Q: The target is large ribosomal subunit protein uL22 from Blattabacterium, with this sequence: MKQETSSSAVSASLNGVRNSPRKMRLIANLIRNKEIQNAIDLLTYSQKRKVSFIFKKLLLSLLSNWKKKNDQSENEKFLYIKEIRVNQGKTLKRLRPVPQGRGHRIRKRSSNIIVVLGQK

The starting binder is an antibody Fv: VH: QVQLVQSGAEVKKPGSSVKVSCKASGGSFSDKGHHWVRQAPGQGLEYLGYIVPKYGLFNYNEKFKGRVTITADKSTSTAYMELSSLRSEDTAVYYCARDDVFGGSQMGEYWGQGTMVTVSS VL: DVVMTQSPLSLPVTLGQPASISCRSSQSVEEIYGQYLLYWFQQRPGQSPRRLIYKASNRSSGVPDRFSGSGSGTDFTLKISRVEAEDVGVYYCMQFQNDTATFGQGTKLEIK

Computed backbone of the complex, before any changes:
Amino acid sequence: MKQETSSSAVSASLNGVRNSPRKMRLIANLIRNKEIQNAIDLLTYSQKRKVSFIFKKLLLSLLSNWKKKNDQSENEKFLYIKEIRVNQGKTLKRLRPVPQGRGHRIRKRSSNIIVVLGQK
Amino acid sequence: QVQLVQSGAEVKKPGSSVKVSCKASGGSFSDKGHHWVRQAPGQGLEYLGYIVPKYGLFNYNEKFKGRVTITADKSTSTAYMELSSLRSEDTAVYYCARDDVFGGSQMGEYWGQGTMVTVSS
Amino acid sequence: DVVMTQSPLSLPVTLGQPASISCRSSQSVEEIYGQYLLYWFQQRPGQSPRRLIYKASNRSSGVPDRFSGSGSGTDFTLKISRVEAEDVGVYYCMQFQNDTATFGQGTKLEIK
Repeated sequence: MKQETSSSAVSASLNGVRNSPRKMRLIANLIRNKEIQNAIDLLTYSQKRKVSFIFKKLLLSLLSNWKKKNDQSENEKFLYIKEIRVNQGKTLKRLRPVPQGRGHRIRKRSSNIIVVLGQK
Repeated sequence: QVQLVQSGAEVKKPGSSVKVSCKASGGSFSDKGHHWVRQAPGQGLEYLGYIVPKYGLFNYNEKFKGRVTITADKSTSTAYMELSSLRSEDTAVYYCARDDVFGGSQMGEYWGQGTMVTVSS
Repeated sequence: DVVMTQSPLSLPVTLGQPASISCRSSQSVEEIYGQYLLYWFQQRPGQSPRRLIYKASNRSSGVPDRFSGSGSGTDFTLKISRVEAEDVGVYYCMQFQNDTATFGQGTKLEIK
């Protein structure tokens, strides 16, 4: 997975996340427009769900990068999730043998995530 | 400001169920974590589980899965803990607690007064 | 499956002297905002628990500054700089990880 951070808009992306876009969007919708501290707190309650853990790690990385660019400012409590988008990534299609001798088709969906922080 | 008021003491027979309520007043209810903790006589604190009503988030301590159910009623700002198939070792004081999901405070900022549940034949 | 181990389990202290309670986790405690999800509670005799410290080192509102928390990773400490009579009670550490919480066994603080 790859992560990118923009200097002026403070953003990041994660590509090829092995979770379906539908599952990822459920969590993205919970945290959209929330202040970053509140979003991270909410995601902590859902930590057993891998989707929540992925978003939490991404947000913590973004906050760390923001602090580096802003000289460890205490203004992070004014940061919020301005944009969060979940796009469909590559789908792996596989054929898996089964005991009856016929193939079993499997689709492994992936997601691409883009998060942009804003400042209020 | 925030108050958590629990239902009264209960005496139960083995094999039955108990449902303890925790009514919250002051502050918002549905977007906060509501936790349940118990304490057997002379023993330490034991975690049961939580609910965050607005988001439908909950989880139970593995020790109690299959026996515990934690719910909430947003219209009355009341959280509930139900424990089924009661045994004598479930005799304890049951506490509710609330955190502040927003801001610098989290787990266990406010506590109810406790509800004694006695399981005896 | 996290186990929290407190030491000591019984802590007699002379009034006005410092006290220190250790809490060790079987796994690294979760870190958020650069702070560990590690909490300290006080339970006075016959009362509900009261939170003293949240996220390892932050005092809750109304908690005297003689209480302080510190630590990282798996090892955490609650310190009372000068014990007062009202500090008698049982102290518990707690961590939240994997969608659940775990308490230590408790440390009973008494005045000698």

Where is the site?

A: It is a mostly helical patch of the target, including I40, D41, L42, T44 and Y45, the loop residues S46 and Q47, and the basic R49 and K56. All structures and outcomes here are computed, and none has been confirmed by experiment. Binder residues are marked VH or VL and numbered sequentially along each chain. Each mutant is compared with the reference, the best design so far.

Q: What does VH D99S do in CDR-H3?

A: The predicted effect is negative. VH D99 lies against target Y45 and hydrogen bonds to it. Serine may be too short to keep that bond, though the mutant cannot be placed reliably enough to tell.

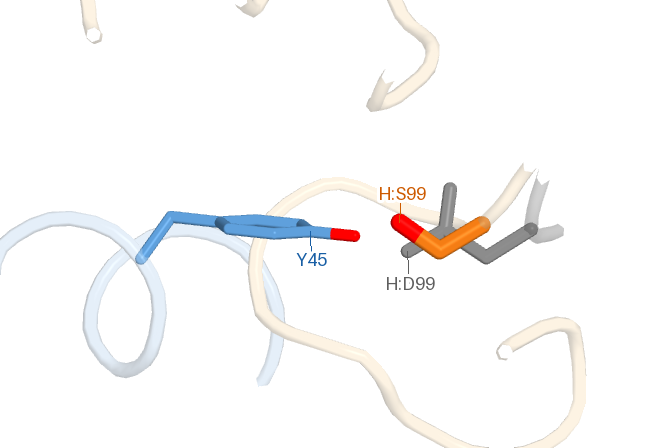
VH D99S overlaid on the reference pose near target Y45, with the old side chain gray, the new one orange and the target blue. Dashes in these pictures mark polar contacts in a single prediction; the text counts only contacts that most of the models share.

Q: And VH L57R, in CDR-H2?

A: It ranks lower. The leucine rests on target L42 and S46, while the mutant's pose is uncertain. A long, charged arginine probably suits this partly hydrophobic spot poorly.

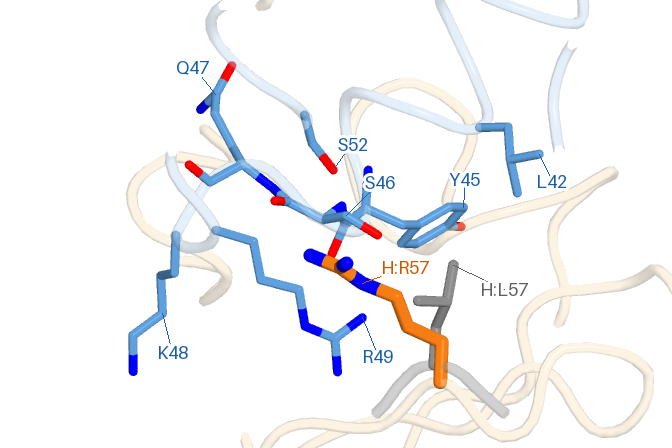
VH L57R on the reference pose, with target residues including L42, Y45 and S46.

Q: How does VH G33E fare in CDR-H1?

A: It scores below the reference. The glycine only grazes target Y45, and glutamate yields no dependable pose. One plausible cost is burying a charge beside the aromatic ring.

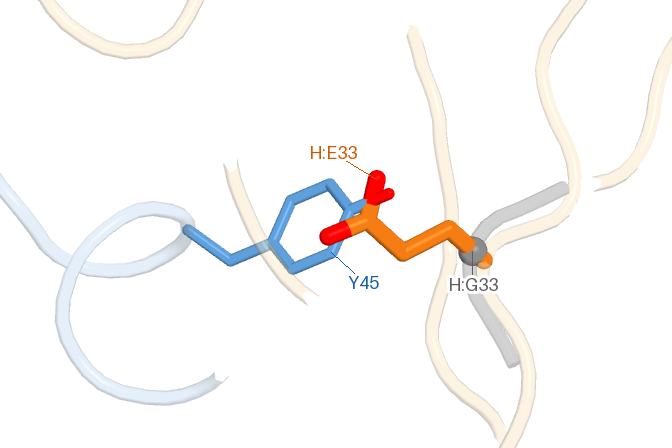
VH G33E on the reference pose, beside target Y45.

Q: What about the shorter acid, VH G33D?

A: Predicted binding is weaker. Glycine's faint contact with target Y45 again gives way to an uncertain pose, which suggests that shortening the acid does not remove the difficulty.

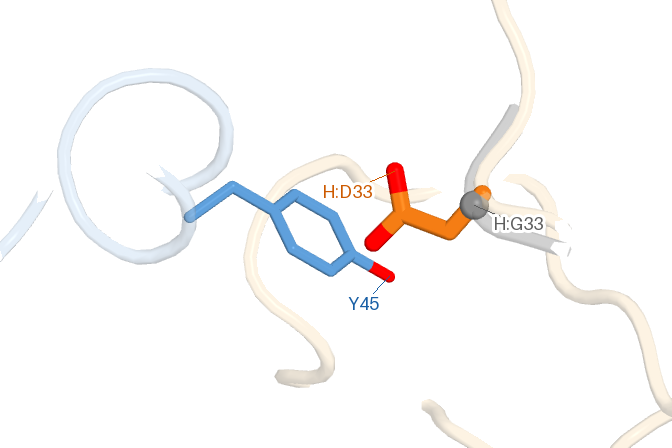
VH G33D on the reference pose, beside target Y45.

Q: What happens with VH S105L in CDR-H3?

A: This mutant comes out ahead in the prediction and becomes the reference. The serine has no consistent contact with the target. Leucine settles against target D41 and T44, and its backbone hydrogen bonds to D41. The larger nonpolar side chain likely covers more of the helix and may help hold the loop where that bond can form.

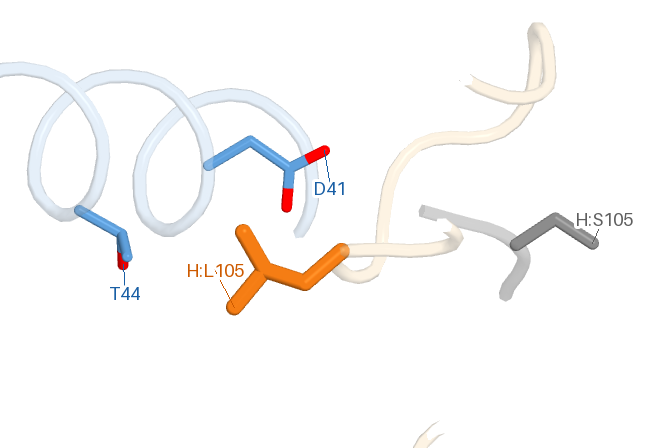
VH S105L with target D41 and T44, the earlier binder overlaid on the new pose.

Q: With that leucine in place, what does VH G33E do?

A: It ranks far lower. Glycine still just brushes target Y45, and the mutant has no trustworthy placement. The acidic target D41 might add repulsion to the cost of burying glutamate.

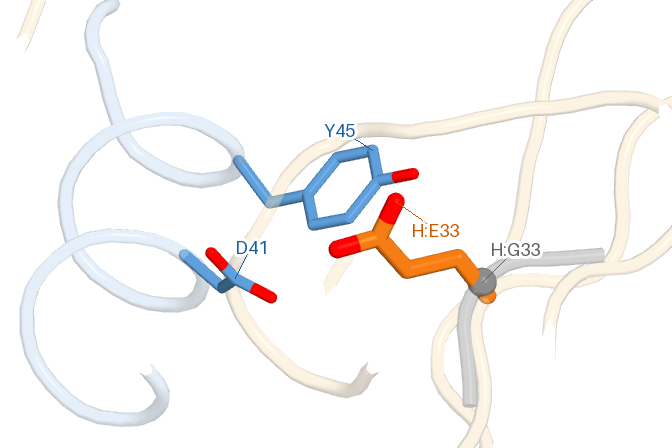
VH G33E on the reference pose, with target D41 and Y45.

Q: How about VH N59S in CDR-H2?

A: The ranking is essentially unchanged, so asparagine stays. It makes only glancing contact with target K48, and serine has no lasting partner, so there seems little to lose.

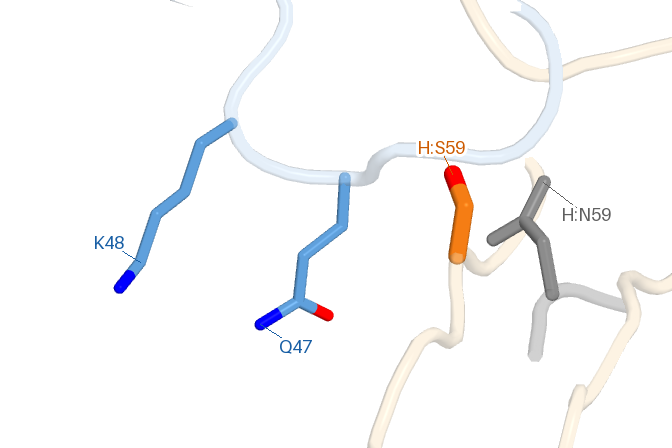
VH N59S with target Q47 and K48.

Q: What is the effect of VH G33V?

A: Predicted binding is stronger, and the edit joins VH S105L in the reference. Valine presses against target Y45, which glycine hardly reaches. Meanwhile VH H35 loses its hydrogen bond and packing with Y45, and VH V52 loses contact with it too. A compact nonpolar group apparently suits the ring well enough to outweigh those losses, without the charge that both acids bring.

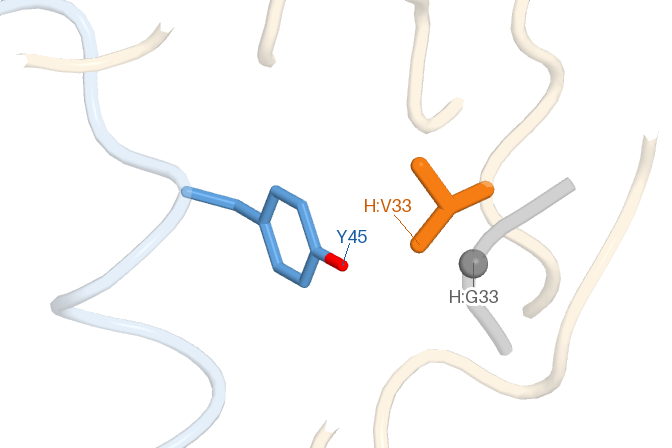
VH G33V beside target Y45.

Q: Turning to CDR-L1, what does VL Y33G do?

A: It scores about level with the reference and is not kept. The tyrosine lies on target Q37 and I40 and hydrogen bonds to the Q37 backbone, whereas glycine merely skims target L60. The tyrosine's contacts appear to add little net benefit.

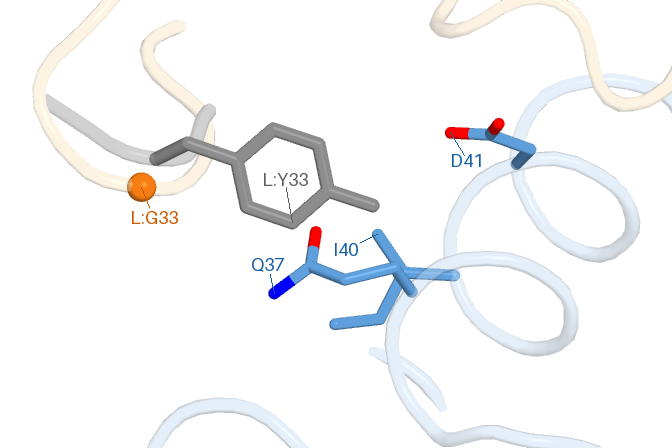
VL Y33G with target Q37, I40 and D41.

Q: And VH F58Y in CDR-H2?

A: The predicted effect is neutral, so phenylalanine remains. Either ring leans on target Q47, and the added hydroxyl finds no hydrogen bond on the target.

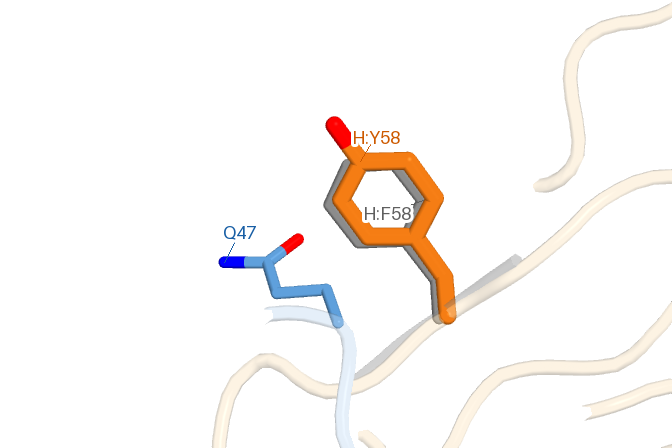
VH F58Y beside target Q47.

Q: How does VL Y33N compare?

A: It ranks about the same, and the reference stands. Asparagine gives up the tyrosine's contacts with target Q37 and I40 and hydrogen bonds to target K67. This may be an even trade, or neither set of contacts may matter much.

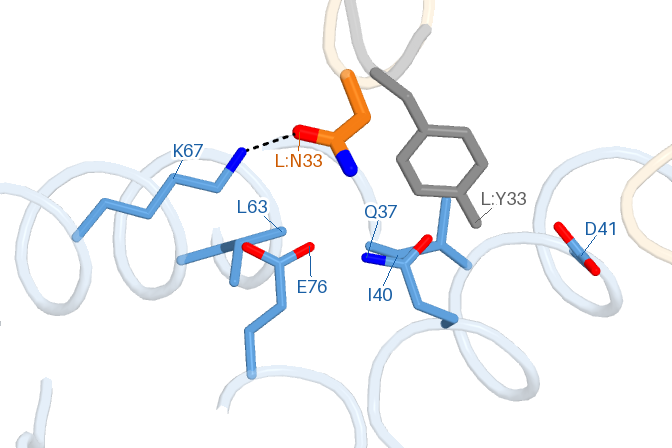
VL Y33N with target residues including Q37, I40 and K67.

Q: What about leucine there, VL Y33L?

A: The prediction is roughly a tie, and tyrosine stays. Contact shifts from target Q37 and I40 to the hydrophobic L60 and L63. That is a reasonable chemical match, but glycine and asparagine do as well, so the position seems broadly tolerant.

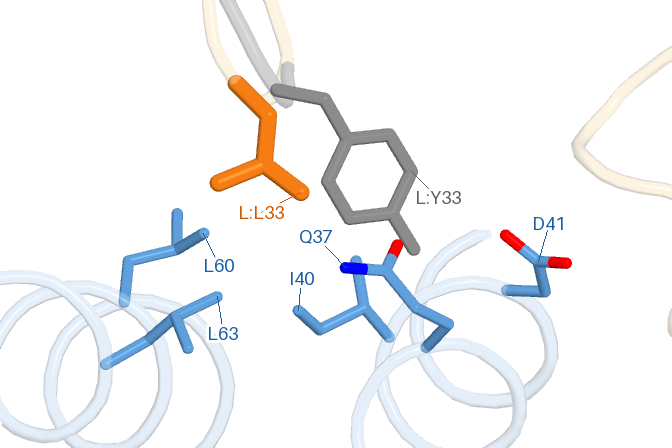
VL Y33L with target residues including Q37, I40, L60 and L63.

Q: What does VH Y50N do in CDR-H2?

A: Predicted binding hardly changes, and the edit is not carried forward. The tyrosine sits against target Y45 and hydrogen bonds to its backbone, while asparagine scarcely reaches it. However, VH V52 regains contact with Y45 and VH N59 now bonds to that backbone, so the neighbours may compensate.

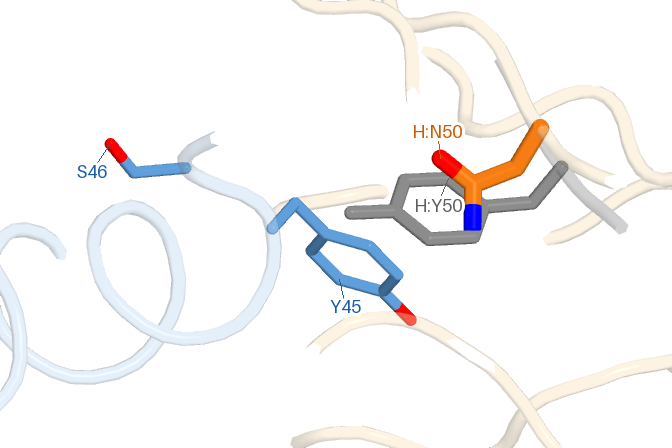
VH Y50N with target Y45 and S46.

Q: And a larger ring, VH Y50W?

A: That mutant comes out behind in the prediction. Tryptophan still meets target Y45 but lacks the hydrogen bond to its backbone. Unlike with asparagine, no neighbour supplies a replacement, perhaps because the bulky ring leaves no room.

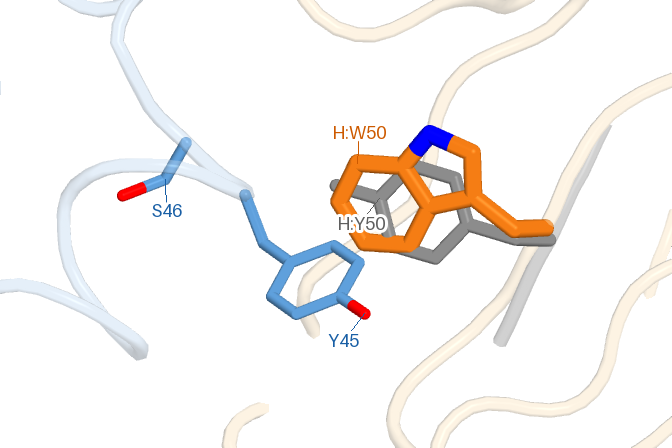
VH Y50W with target Y45 and S46.

Q: How does VL D99A fare in CDR-L3?

A: It scores above the reference and replaces it. Aspartate lies against target R49 in a salt bridge, whereas alanine only lightly touches target T44 and S46. Elsewhere, VH N59 gains contact with target Q47 and VL I32 with target I40, while VH F102 loses target K34.

The local contacts do not explain the gain. Possibly the salt bridge fails to repay the cost of stripping water from the aspartate, or the smaller residue lets the loops settle better.

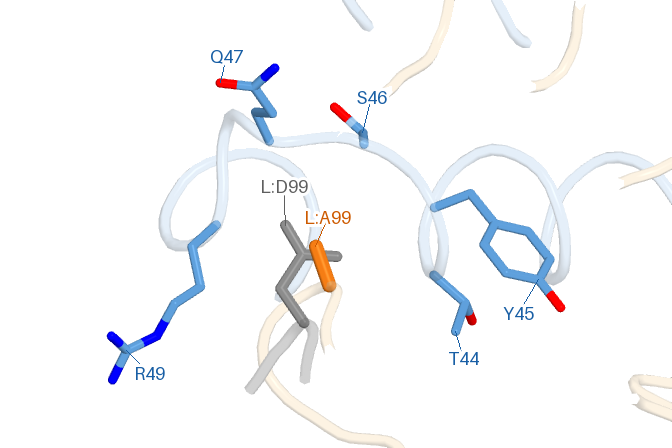
VL D99A with target residues including T44, S46 and R49.

Q: What about its neighbour, VL N98Q?

A: It comes out about even, so asparagine is retained. Both amides rest on target R49, and glutamine adds a hydrogen bond to it. But VH D99 loses its hydrogen bond to target Y45, and the two changes may cancel.

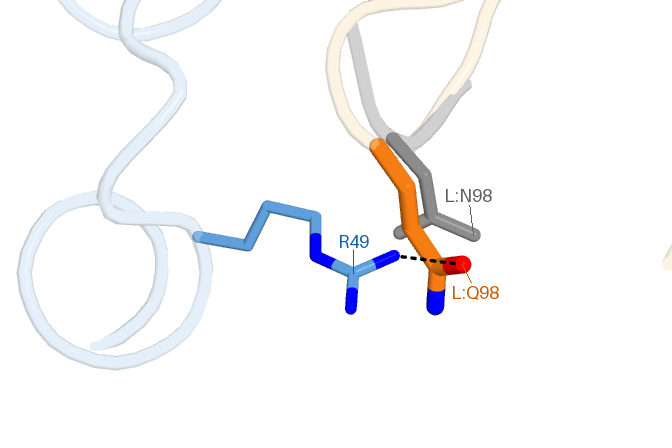
VL N98Q beside target R49.

Q: Which design ranks highest overall?

A: The one carrying VH G33V, VH S105L and VL D99A. It ranks far above the start, and its interface is predicted with confidence. Its sequence is: VH: QVQLVQSGAEVKKPGSSVKVSCKASGGSFSDKVHHWVRQAPGQGLEYLGYIVPKYGLFNYNEKFKGRVTITADKSTSTAYMELSSLRSEDTAVYYCARDDVFGGLQMGEYWGQGTMVTVSS VL: DVVMTQSPLSLPVTLGQPASISCRSSQSVEEIYGQYLLYWFQQRPGQSPRRLIYKASNRSSGVPDRFSGSGSGTDFTLKISRVEAEDVGVYYCMQFQNATATFGQGTKLEIK

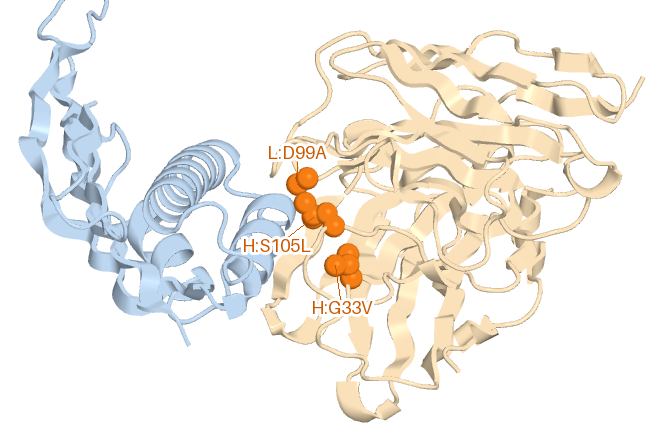
The final complex, with the target pale blue, the binder pale orange and the side chains that differ from the start as orange spheres.

Q: So what does this target want from a binder?

A: The predictions favor a snug, mostly nonpolar pocket around target Y45. In the final model it is lined by VH V33, Y50, V52, L57, L105 and M107 together with VL F96, while VH D99 supplies a hydrogen bond. The mutants support a compact hydrophobic side chain at VH 33, leucines at VH 57 and 105, and aspartate over serine at VH 99.

Beside that pocket, the backbone of VH G103, G104 and L105 hydrogen bonds to target D41. VH Y55 and F102 cover target L42, and VL E30 pairs with target K56, though no mutant tests those three side chains. At VL 99, alanine is preferred to aspartate despite the lost salt bridge.

The predictions disfavor acids at VH 33, arginine at VH 57 and tryptophan at VH 50, where tyrosine and asparagine both leave the target Y45 backbone with a hydrogen bond partner. VL 33 accepts very different side chains, and the conservative edits at VH 58, VH 59 and VL 98 make little difference.